Q: What is the target, and which sequences do we begin with?

A: The target is a DUF3077 domain-containing protein. Its site is a mostly helical surface with an adjoining loop.

Q: I have the target sequence as: MLHPLTQNPWLIDTDRESGPVSLSHLHQLDRTRYAIQTIARMVGNSAAEPDATGSSPLDPWAITALMGGVESLCEHLGTLTEAMLDQALQAKDEGEAPNPTHNAPPSIQ

And the starting design, an 84-residue minibinder, as: SPFLTSAEEDAKFAEVGIKILEEEGLVKEEDLSPNEKIVIIAWMAVFLAINGLDPDNFELEDISPEQKEAFRKRVLSAIAERRQ

Structure prediction before any mutation:
Amino acid sequence: MLHPLTQNPWLIDTDRESGPVSLSHLHQLDRTRYAIQTIARMVGNSAAEPDATGSSPLDPWAITALMGGVESLCEHLGTLTEAMLDQALQAKDEGEAPNPTHNAPPSIQ
Amino acid sequence: SPFLTSAEEDAKFAEVGIKILEEEGLVKEEDLSPNEKIVIIAWMAVFLAINGLDPDNFELEDISPEQKEAFRKRVLSAIAERRQ
Repeated sequence: MLHPLTQNPWLIDTDRESGPVSLSHLHQLDRTRYAIQTIARMVGNSAAEPDATGSSPLDPWAITALMGGVESLCEHLGTLTEAMLDQALQAKDEGEAPNPTHNAPPSIQ
Repeated sequence: SPFLTSAEEDAKFAEVGIKILEEEGLVKEEDLSPNEKIVIIAWMAVFLAINGLDPDNFELEDISPEQKEAFRKRVLSAIAERRQ
């Protein structure tokens, strides 16, 4: 049995396990993943080929610049996931779908 | 698959990234070292992702002046630091 923290109450099944996600957000997520993969490949190739002349090992300053890029991509992922959550929560609260049959319950005063 | 890099993609990222830097006369391609070009390629990928541009189908004109300026500042800062 793992730590009590593995019984996170926030993982309890809720009425809504999913929400709407835009294709624009999914594309941005995939492009962010691709950029991270590209940098990982550059650094990995540098480390695996210590004496390659045409793809010479990256100097420490270049690795630092690439890792700064990864940090920016992770910050972007954070912003993107917040936007996706906000959109999903807004759609839930407002009935975002343009449904001509409004079923707004009468308010009880 | 043992394929590790795409030479065509690297070439396009380098071409567009270097053009952004050259538009303001800040660098010349012939003065860039191989490591500097790699940093340009990597930061082009970063900026395309952050700004929602398709890495397989973009043009220099898809990048706004504000985005180009942000790219220049980040990349030139890194390159200037190395040349010191």

How do they meet?

A: The binder's second helix lies across the site, from target Leu58 and Trp61 at one end to Arg31 and His76 at the other. Its first helix reaches target Tyr34, and its third reaches Trp61. All structures and effects on binding described here come from computation, not experiment. Each design is compared with the best so far, called the reference.

Q: Binder Ile50, in helix 2, rests on target Ser72 and His76, and binder Arg82, in helix 3, on target Trp61. What does p.Ile50Tyr + p.Arg82Trp do?

A: Predicted affinity falls sharply. No reliable binding arrangement emerges, so contacts cannot show which of the bulky rings is responsible.

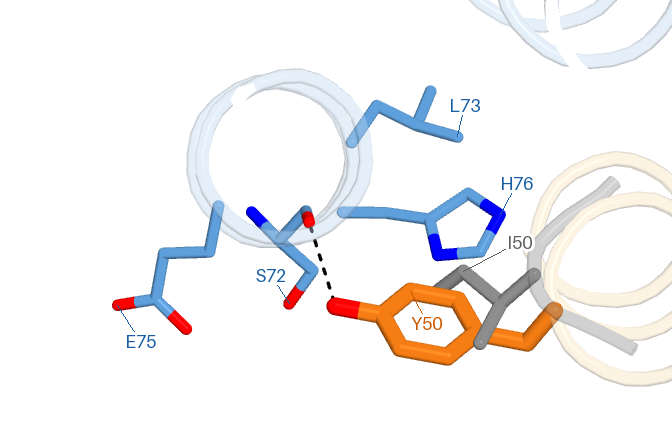
Binder p.Ile50Tyr near target Ser72, Leu73 and His76, with the old side chain gray, the new one orange and target residues blue. Only one of the repeated predictions is pictured each time, with dashes for its possible hydrogen bonds; a bond that most other predictions lack is treated as absent in the text.

Q: Binder Val39, in helix 2, sits against target Trp61, Ala62 and Ala65. How about p.Val39Leu + p.Arg82Phe?

A: The pair is predicted to be very harmful. The binder's placement becomes uncertain, and the effects of the two mutations cannot be separated.

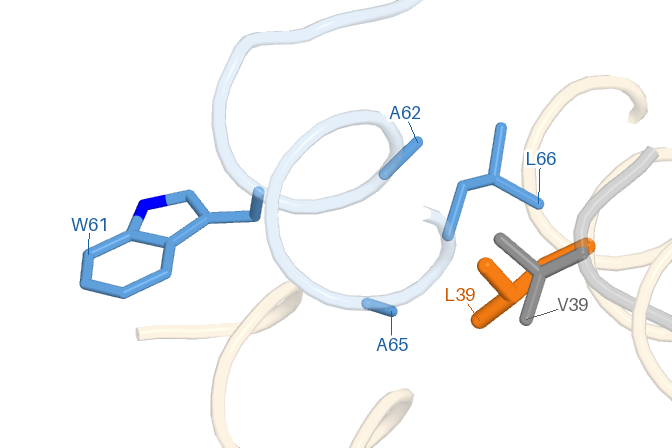
Binder p.Val39Leu beside target Trp61, Ala62, Ala65 and Leu66.

Q: Binder Ala49, in helix 2, touches target Arg31, which binder loop residue Leu53 only grazes. What follows from p.Ala49Gln + p.Leu53Trp?

A: Predicted affinity stays about level, and the reference is kept. Gln49 retains target Arg31, adds Leu73 and makes a backbone hydrogen bond to His76, while Trp53 finds no lasting partner. Losses elsewhere, including binder Glu9's hydrogen bond to target Tyr34, may cancel the gains.

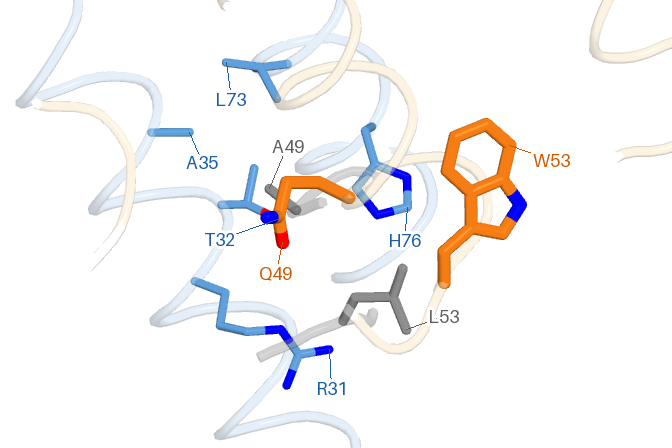
Binder p.Ala49Gln + p.Leu53Trp with target Arg31, Leu73 and His76.

Q: In helix 2, binder Glu36 lies against target Trp61, and binder Ala42 against target Met42 and Leu66. What about p.Glu36Lys + p.Ala42Glu?

A: The modelled interaction gets much weaker, with no dependable pose. Burying a charged glutamate among hydrophobic side chains is plausibly costly, though the charge reversal at binder position 36 could also matter.

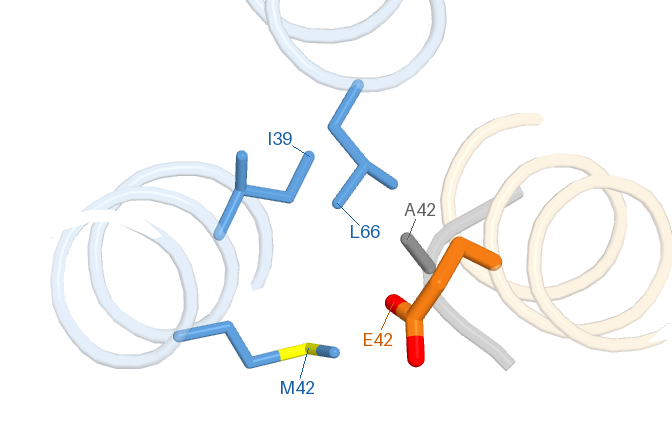
Binder p.Ala42Glu facing target Ile39, Met42 and Leu66.

Q: Suppose p.Ala49Phe alone enlarges the side chain beside target Arg31?

A: Predicted affinity falls. Phe49 touches target Arg31 and Ala35, but the binder loses hydrogen bonds to target Tyr34 and the Asp59 backbone. Making room for the ring may disturb how the rest of the binder sits.

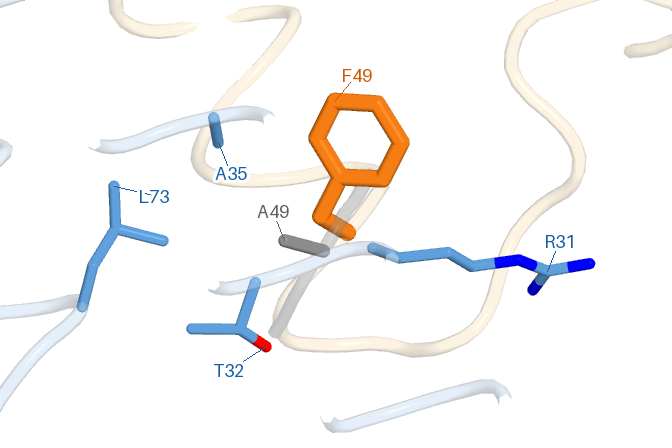
Binder p.Ala49Phe near target Arg31 and Ala35.

Q: Binder Leu4, in the opening loop, leans on target Arg41. How does p.Leu4Trp + p.Arg82Trp fare?

A: It is predicted to be strongly harmful. The complex is too uncertain to interpret, although replacing binder Arg82 again accompanies a large loss.

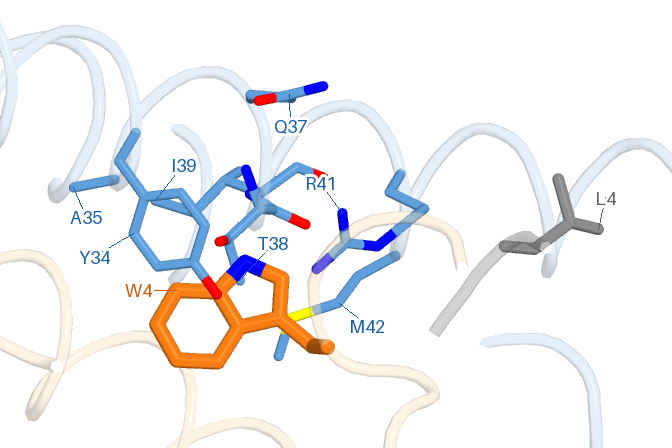
Binder p.Leu4Trp, laid onto the reference pose, near target Tyr34, Thr38 and Arg41.

Q: And p.Ala49Ser + p.Arg82Trp, changing the residues that touch target Arg31 and Trp61?

A: Predicted affinity falls steeply, and no trustworthy pose remains. Serine is a small change, so suspicion leans toward position 82, but this design does not isolate it.

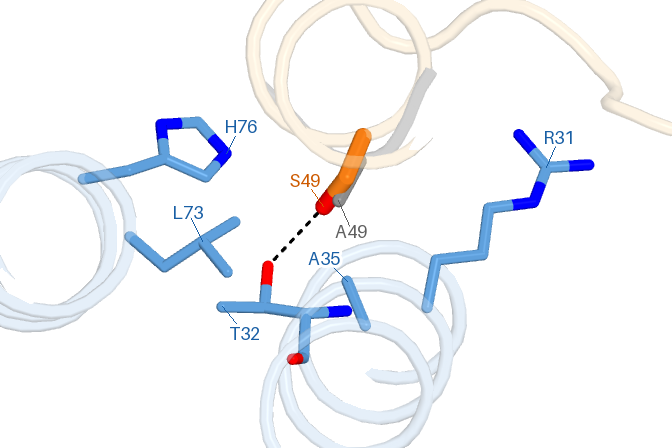
Binder p.Ala49Ser with target Arg31, Ala35 and Leu73.

Q: What does p.Val39Phe + p.Ala49His do, putting rings where the binder meets target Ala62 and Arg31?

A: The modelled interaction gets weaker. The binder shifts: Phe39 adds target Leu66 to valine's contacts, while His49 leaves target Arg31 for Tyr34 and Thr38. Binder Asn35 loses target Leu58 and its hydrogen bond to the Asp59 backbone, suggesting that the rings force a poorer fit.

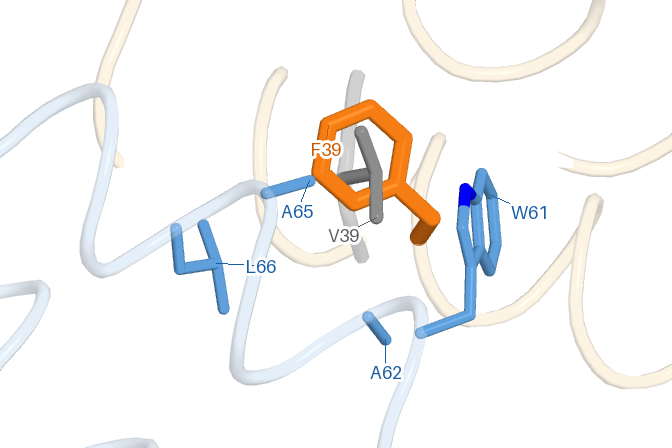
Binder p.Val39Phe among target Trp61, Ala62, Ala65 and Leu66.

Q: Binder loop residue Thr5 has no regular contact with the target. What happens with p.Thr5Tyr + p.Arg82Leu?

A: This combination is predicted to be very harmful. The binder cannot be placed with confidence, leaving no contacts to explain why.

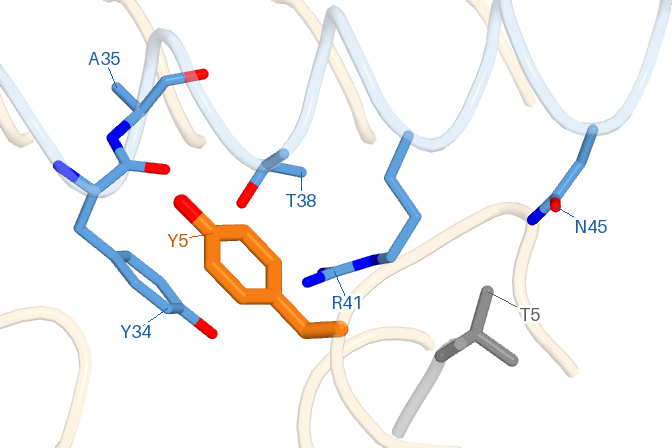
Binder p.Thr5Tyr, overlaid on the reference pose, near target Tyr34, Thr38 and Arg41.

Q: What if p.Arg82Leu alone replaces the arginine lying on target Trp61?

A: Predicted affinity falls sharply, again without a reliable pose, so this mutation suffices for a large loss. Arginine can both lie against an aromatic ring and donate hydrogen bonds, and target Asp59 is nearby. A need for that polar character could also explain the designs carrying Trp82 or Phe82.

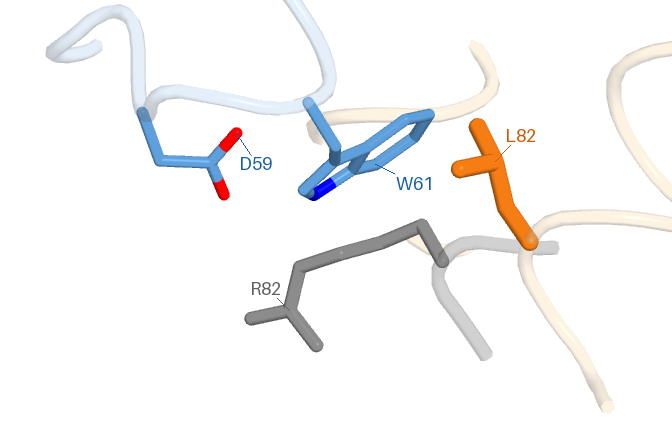
Binder p.Arg82Leu beside target Asp59 and Trp61.

Q: And p.Val39Trp alone, where valine fits against target Trp61, Ala62 and Ala65?

A: The modelled interaction gets far weaker, and the pose is unresolved. Small alanines let helices approach closely, so there is probably too little room for tryptophan.

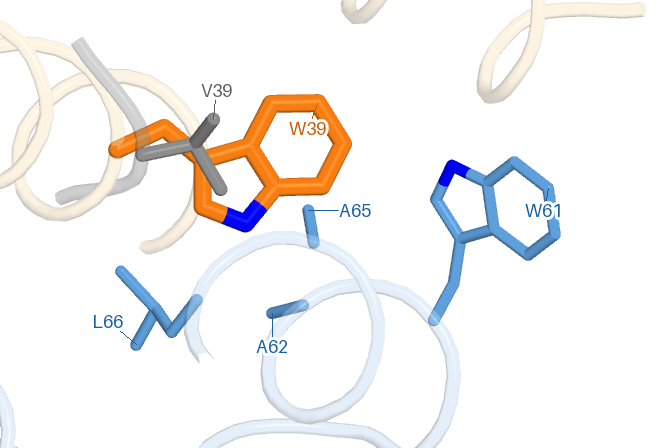
Binder p.Val39Trp facing target Trp61, Ala62, Ala65 and Leu66.

Q: Binder Asn35, in helix 2, touches target Leu58, Trp61 and Ala62 and hydrogen-bonds to the Asp59 backbone. Binder loop residue Asp54 just brushes target Arg31. What about p.Asn35Thr + p.Asp54Phe?

A: It is predicted to be harmless but brings no gain, so the starting design remains the reference. Thr35 keeps only target Trp61, while Phe54 settles against target Arg31 and binder Arg82 forms a salt bridge with target Asp59. These changes may roughly balance.

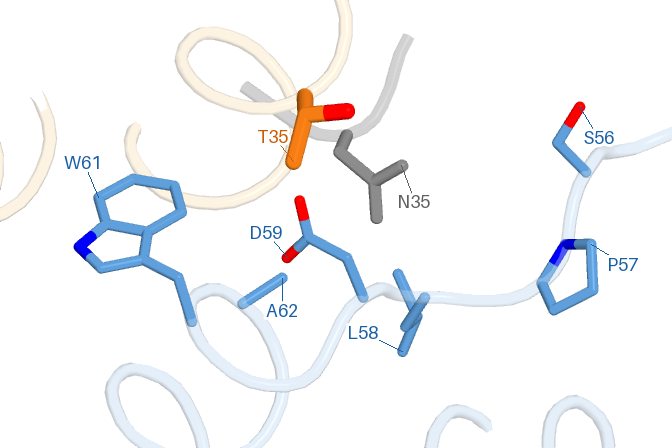
Binder p.Asn35Thr near target Leu58, Asp59, Trp61 and Ala62.

Q: Neither binder Thr5 nor its helix 1 neighbor Ser6 steadily touches the target. Does p.Thr5Ser + p.Ser6Asp matter?

A: Predicted affinity rises, and this becomes the reference. Neither new residue makes a steady contact. Elsewhere, binder Gly52 gains a backbone hydrogen bond to target Arg31, and binder Leu4 leaves target Arg41. The contacts offer no clear explanation, though aspartate near a helix's beginning may stabilize it.

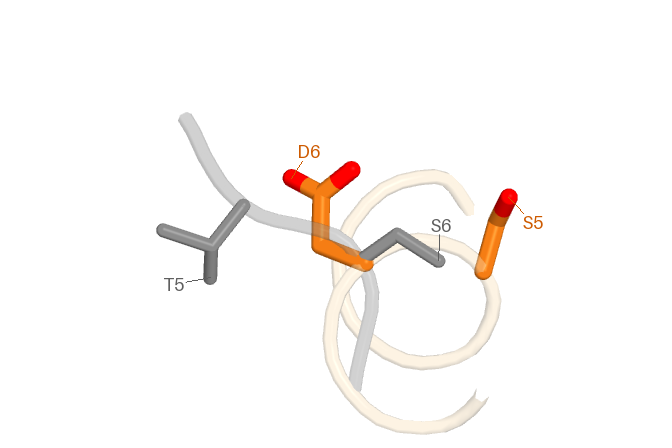
Binder p.Thr5Ser + p.Ser6Asp, with the old binder laid onto the new pose and no target residue close enough to draw.

Q: Binder Val39 now also touches target Leu66, while binder Val46, further along helix 2, meets target Gly69 and Leu73. How does p.Val39Tyr + p.Val46Met do?

A: It is predicted to be highly harmful, and no convincing pose emerges. Crowding between the helices would fit the other enlargements at position 39, but methionine may contribute too.

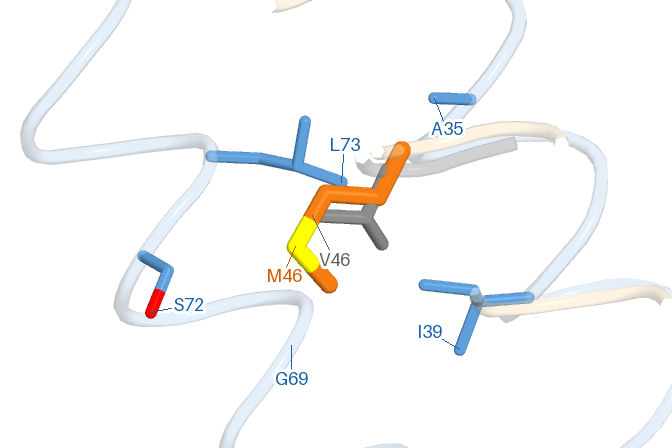
Binder p.Val46Met with target Gly69, Ser72 and Leu73.

Q: Binder Glu9, in helix 1, lies against target Tyr34 and hydrogen-bonds to it. What does p.Glu9Arg do?

A: The modelled interaction gets stronger, and the mutation joins the reference. Arg9 still rests on target Tyr34, while binder Asp6 now supplies a hydrogen bond to it. Arginine may suit the aromatic ring and ease repulsion between the binder's neighboring acids, Asp6 and Asp10.

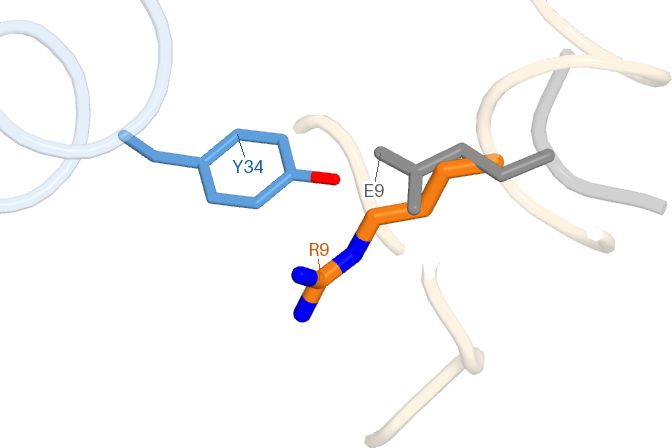
Binder p.Glu9Arg beside target Tyr34.

Q: In this reference, binder Asp6 also forms a salt bridge with target Arg41, and binder Ile38, in helix 2, nestles against target Met42 and Leu58. What about p.Asp6Ser + p.Ile38Ala?

A: Predicted affinity falls. Ser6 hydrogen-bonds to target Arg41 but lacks the salt bridge and the Tyr34 bond, while Ala38 scarcely reaches isoleucine's partners. Lost charge pairing, lost hydrophobic packing or both could be responsible.

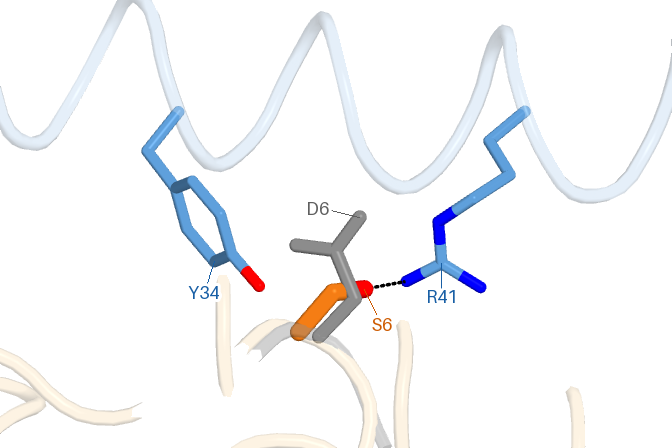
Binder p.Asp6Ser near target Tyr34 and Arg41.

Q: Binder Asp10, in helix 1, has its own salt bridge to target Arg41. What follows from p.Asp10Lys?

A: It is predicted to be harmful. Lys10 only skims target Tyr34 and Thr38, and binder Asp6 loses its bridge to Arg41 as well. That target arginine appears to prefer negative charge opposite it.

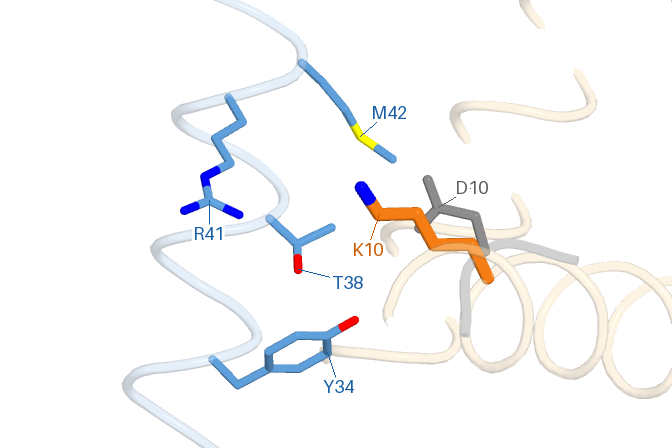
Binder p.Asp10Lys with target Tyr34, Thr38 and Arg41.

Q: Returning to binder Ala49, against target Arg31, what about p.Ala49Leu?

A: The modelled interaction gets much weaker. Leu49 keeps target Arg31 and adds Leu73 and a backbone hydrogen bond to His76, while binder Asp54 and Asp56 gain salt bridges to Arg31. However, binder Asp6 loses target Arg41, and binder Arg9 no longer lies against target Tyr34. Local gains seem to cost helix 1 its grip. Size alone cannot explain this, since glutamine is tolerated alongside p.Leu53Trp in the starting design.

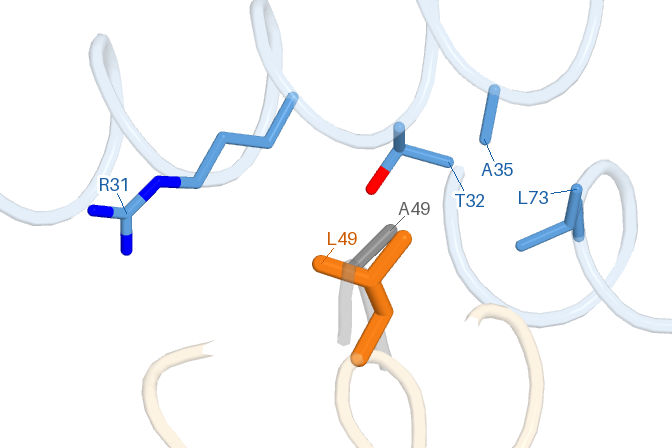
Binder p.Ala49Leu near target Arg31, Ala35 and Leu73.

Q: In helix 3, binder Ala78 hardly reaches target Trp61 and Ala65, and binder Arg82 still lies on Trp61. How does p.Ala78Leu + p.Arg82His fare?

A: The pair is predicted to be helpful and enters the reference. Leu78 presses against target Ala65 and makes a backbone hydrogen bond to Trp61. His82 keeps target Trp61 and hydrogen-bonds to Asp59. Binder Asn35 trades its Trp61 contact for a hydrogen bond to the target Pro57 backbone. Leucine may fill spare room while histidine preserves a polar role, but neither can be credited alone.

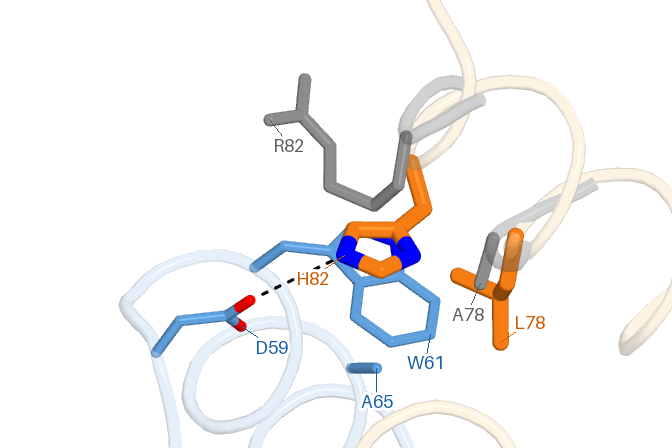
Binder p.Ala78Leu + p.Arg82His with target Asp59, Trp61 and Ala65.

Q: Which design ranks best overall?

A: The one carrying p.Thr5Ser + p.Ser6Asp + p.Glu9Arg + p.Ala78Leu + p.Arg82His. Its predicted affinity is far above the starting design's, and its interface is modelled confidently.

Its sequence is: SPFLSDAERDAKFAEVGIKILEEEGLVKEEDLSPNEKIVIIAWMAVFLAINGLDPDNFELEDISPEQKEAFRKRVLSLIAEHRQ

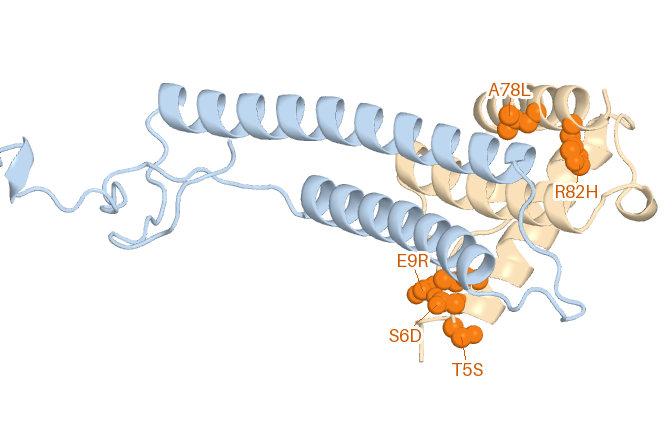
The whole final complex, with the target pale blue, the binder pale orange and side chains that differ from the start as orange spheres.

Q: What does this target want from a binder?

A: The predictions favor a closely fitting, largely hydrophobic helix 2. Binder Val39, Ala42 and Val46 provide compact side chains, while Ile38, Trp43 and Ile50 extend the packing and Asn35 bonds to the target loop's backbone. No design improves on alanine at binder position 49.

On helix 1, they favor acids at positions 6 and 10 facing target Arg41, with arginine at 9 against target Tyr34. On helix 3, they favor leucine at 78 together with a polar residue at 82, here histidine, that can engage both target Trp61 and Asp59.

They argue against bulky residues at binder position 39, leucine or phenylalanine at 49, lysine at 10, hydrophobic replacements at 82 and, less certainly, charge at 42. Extra contacts at one spot bring no predicted benefit if they loosen too much of the interface elsewhere.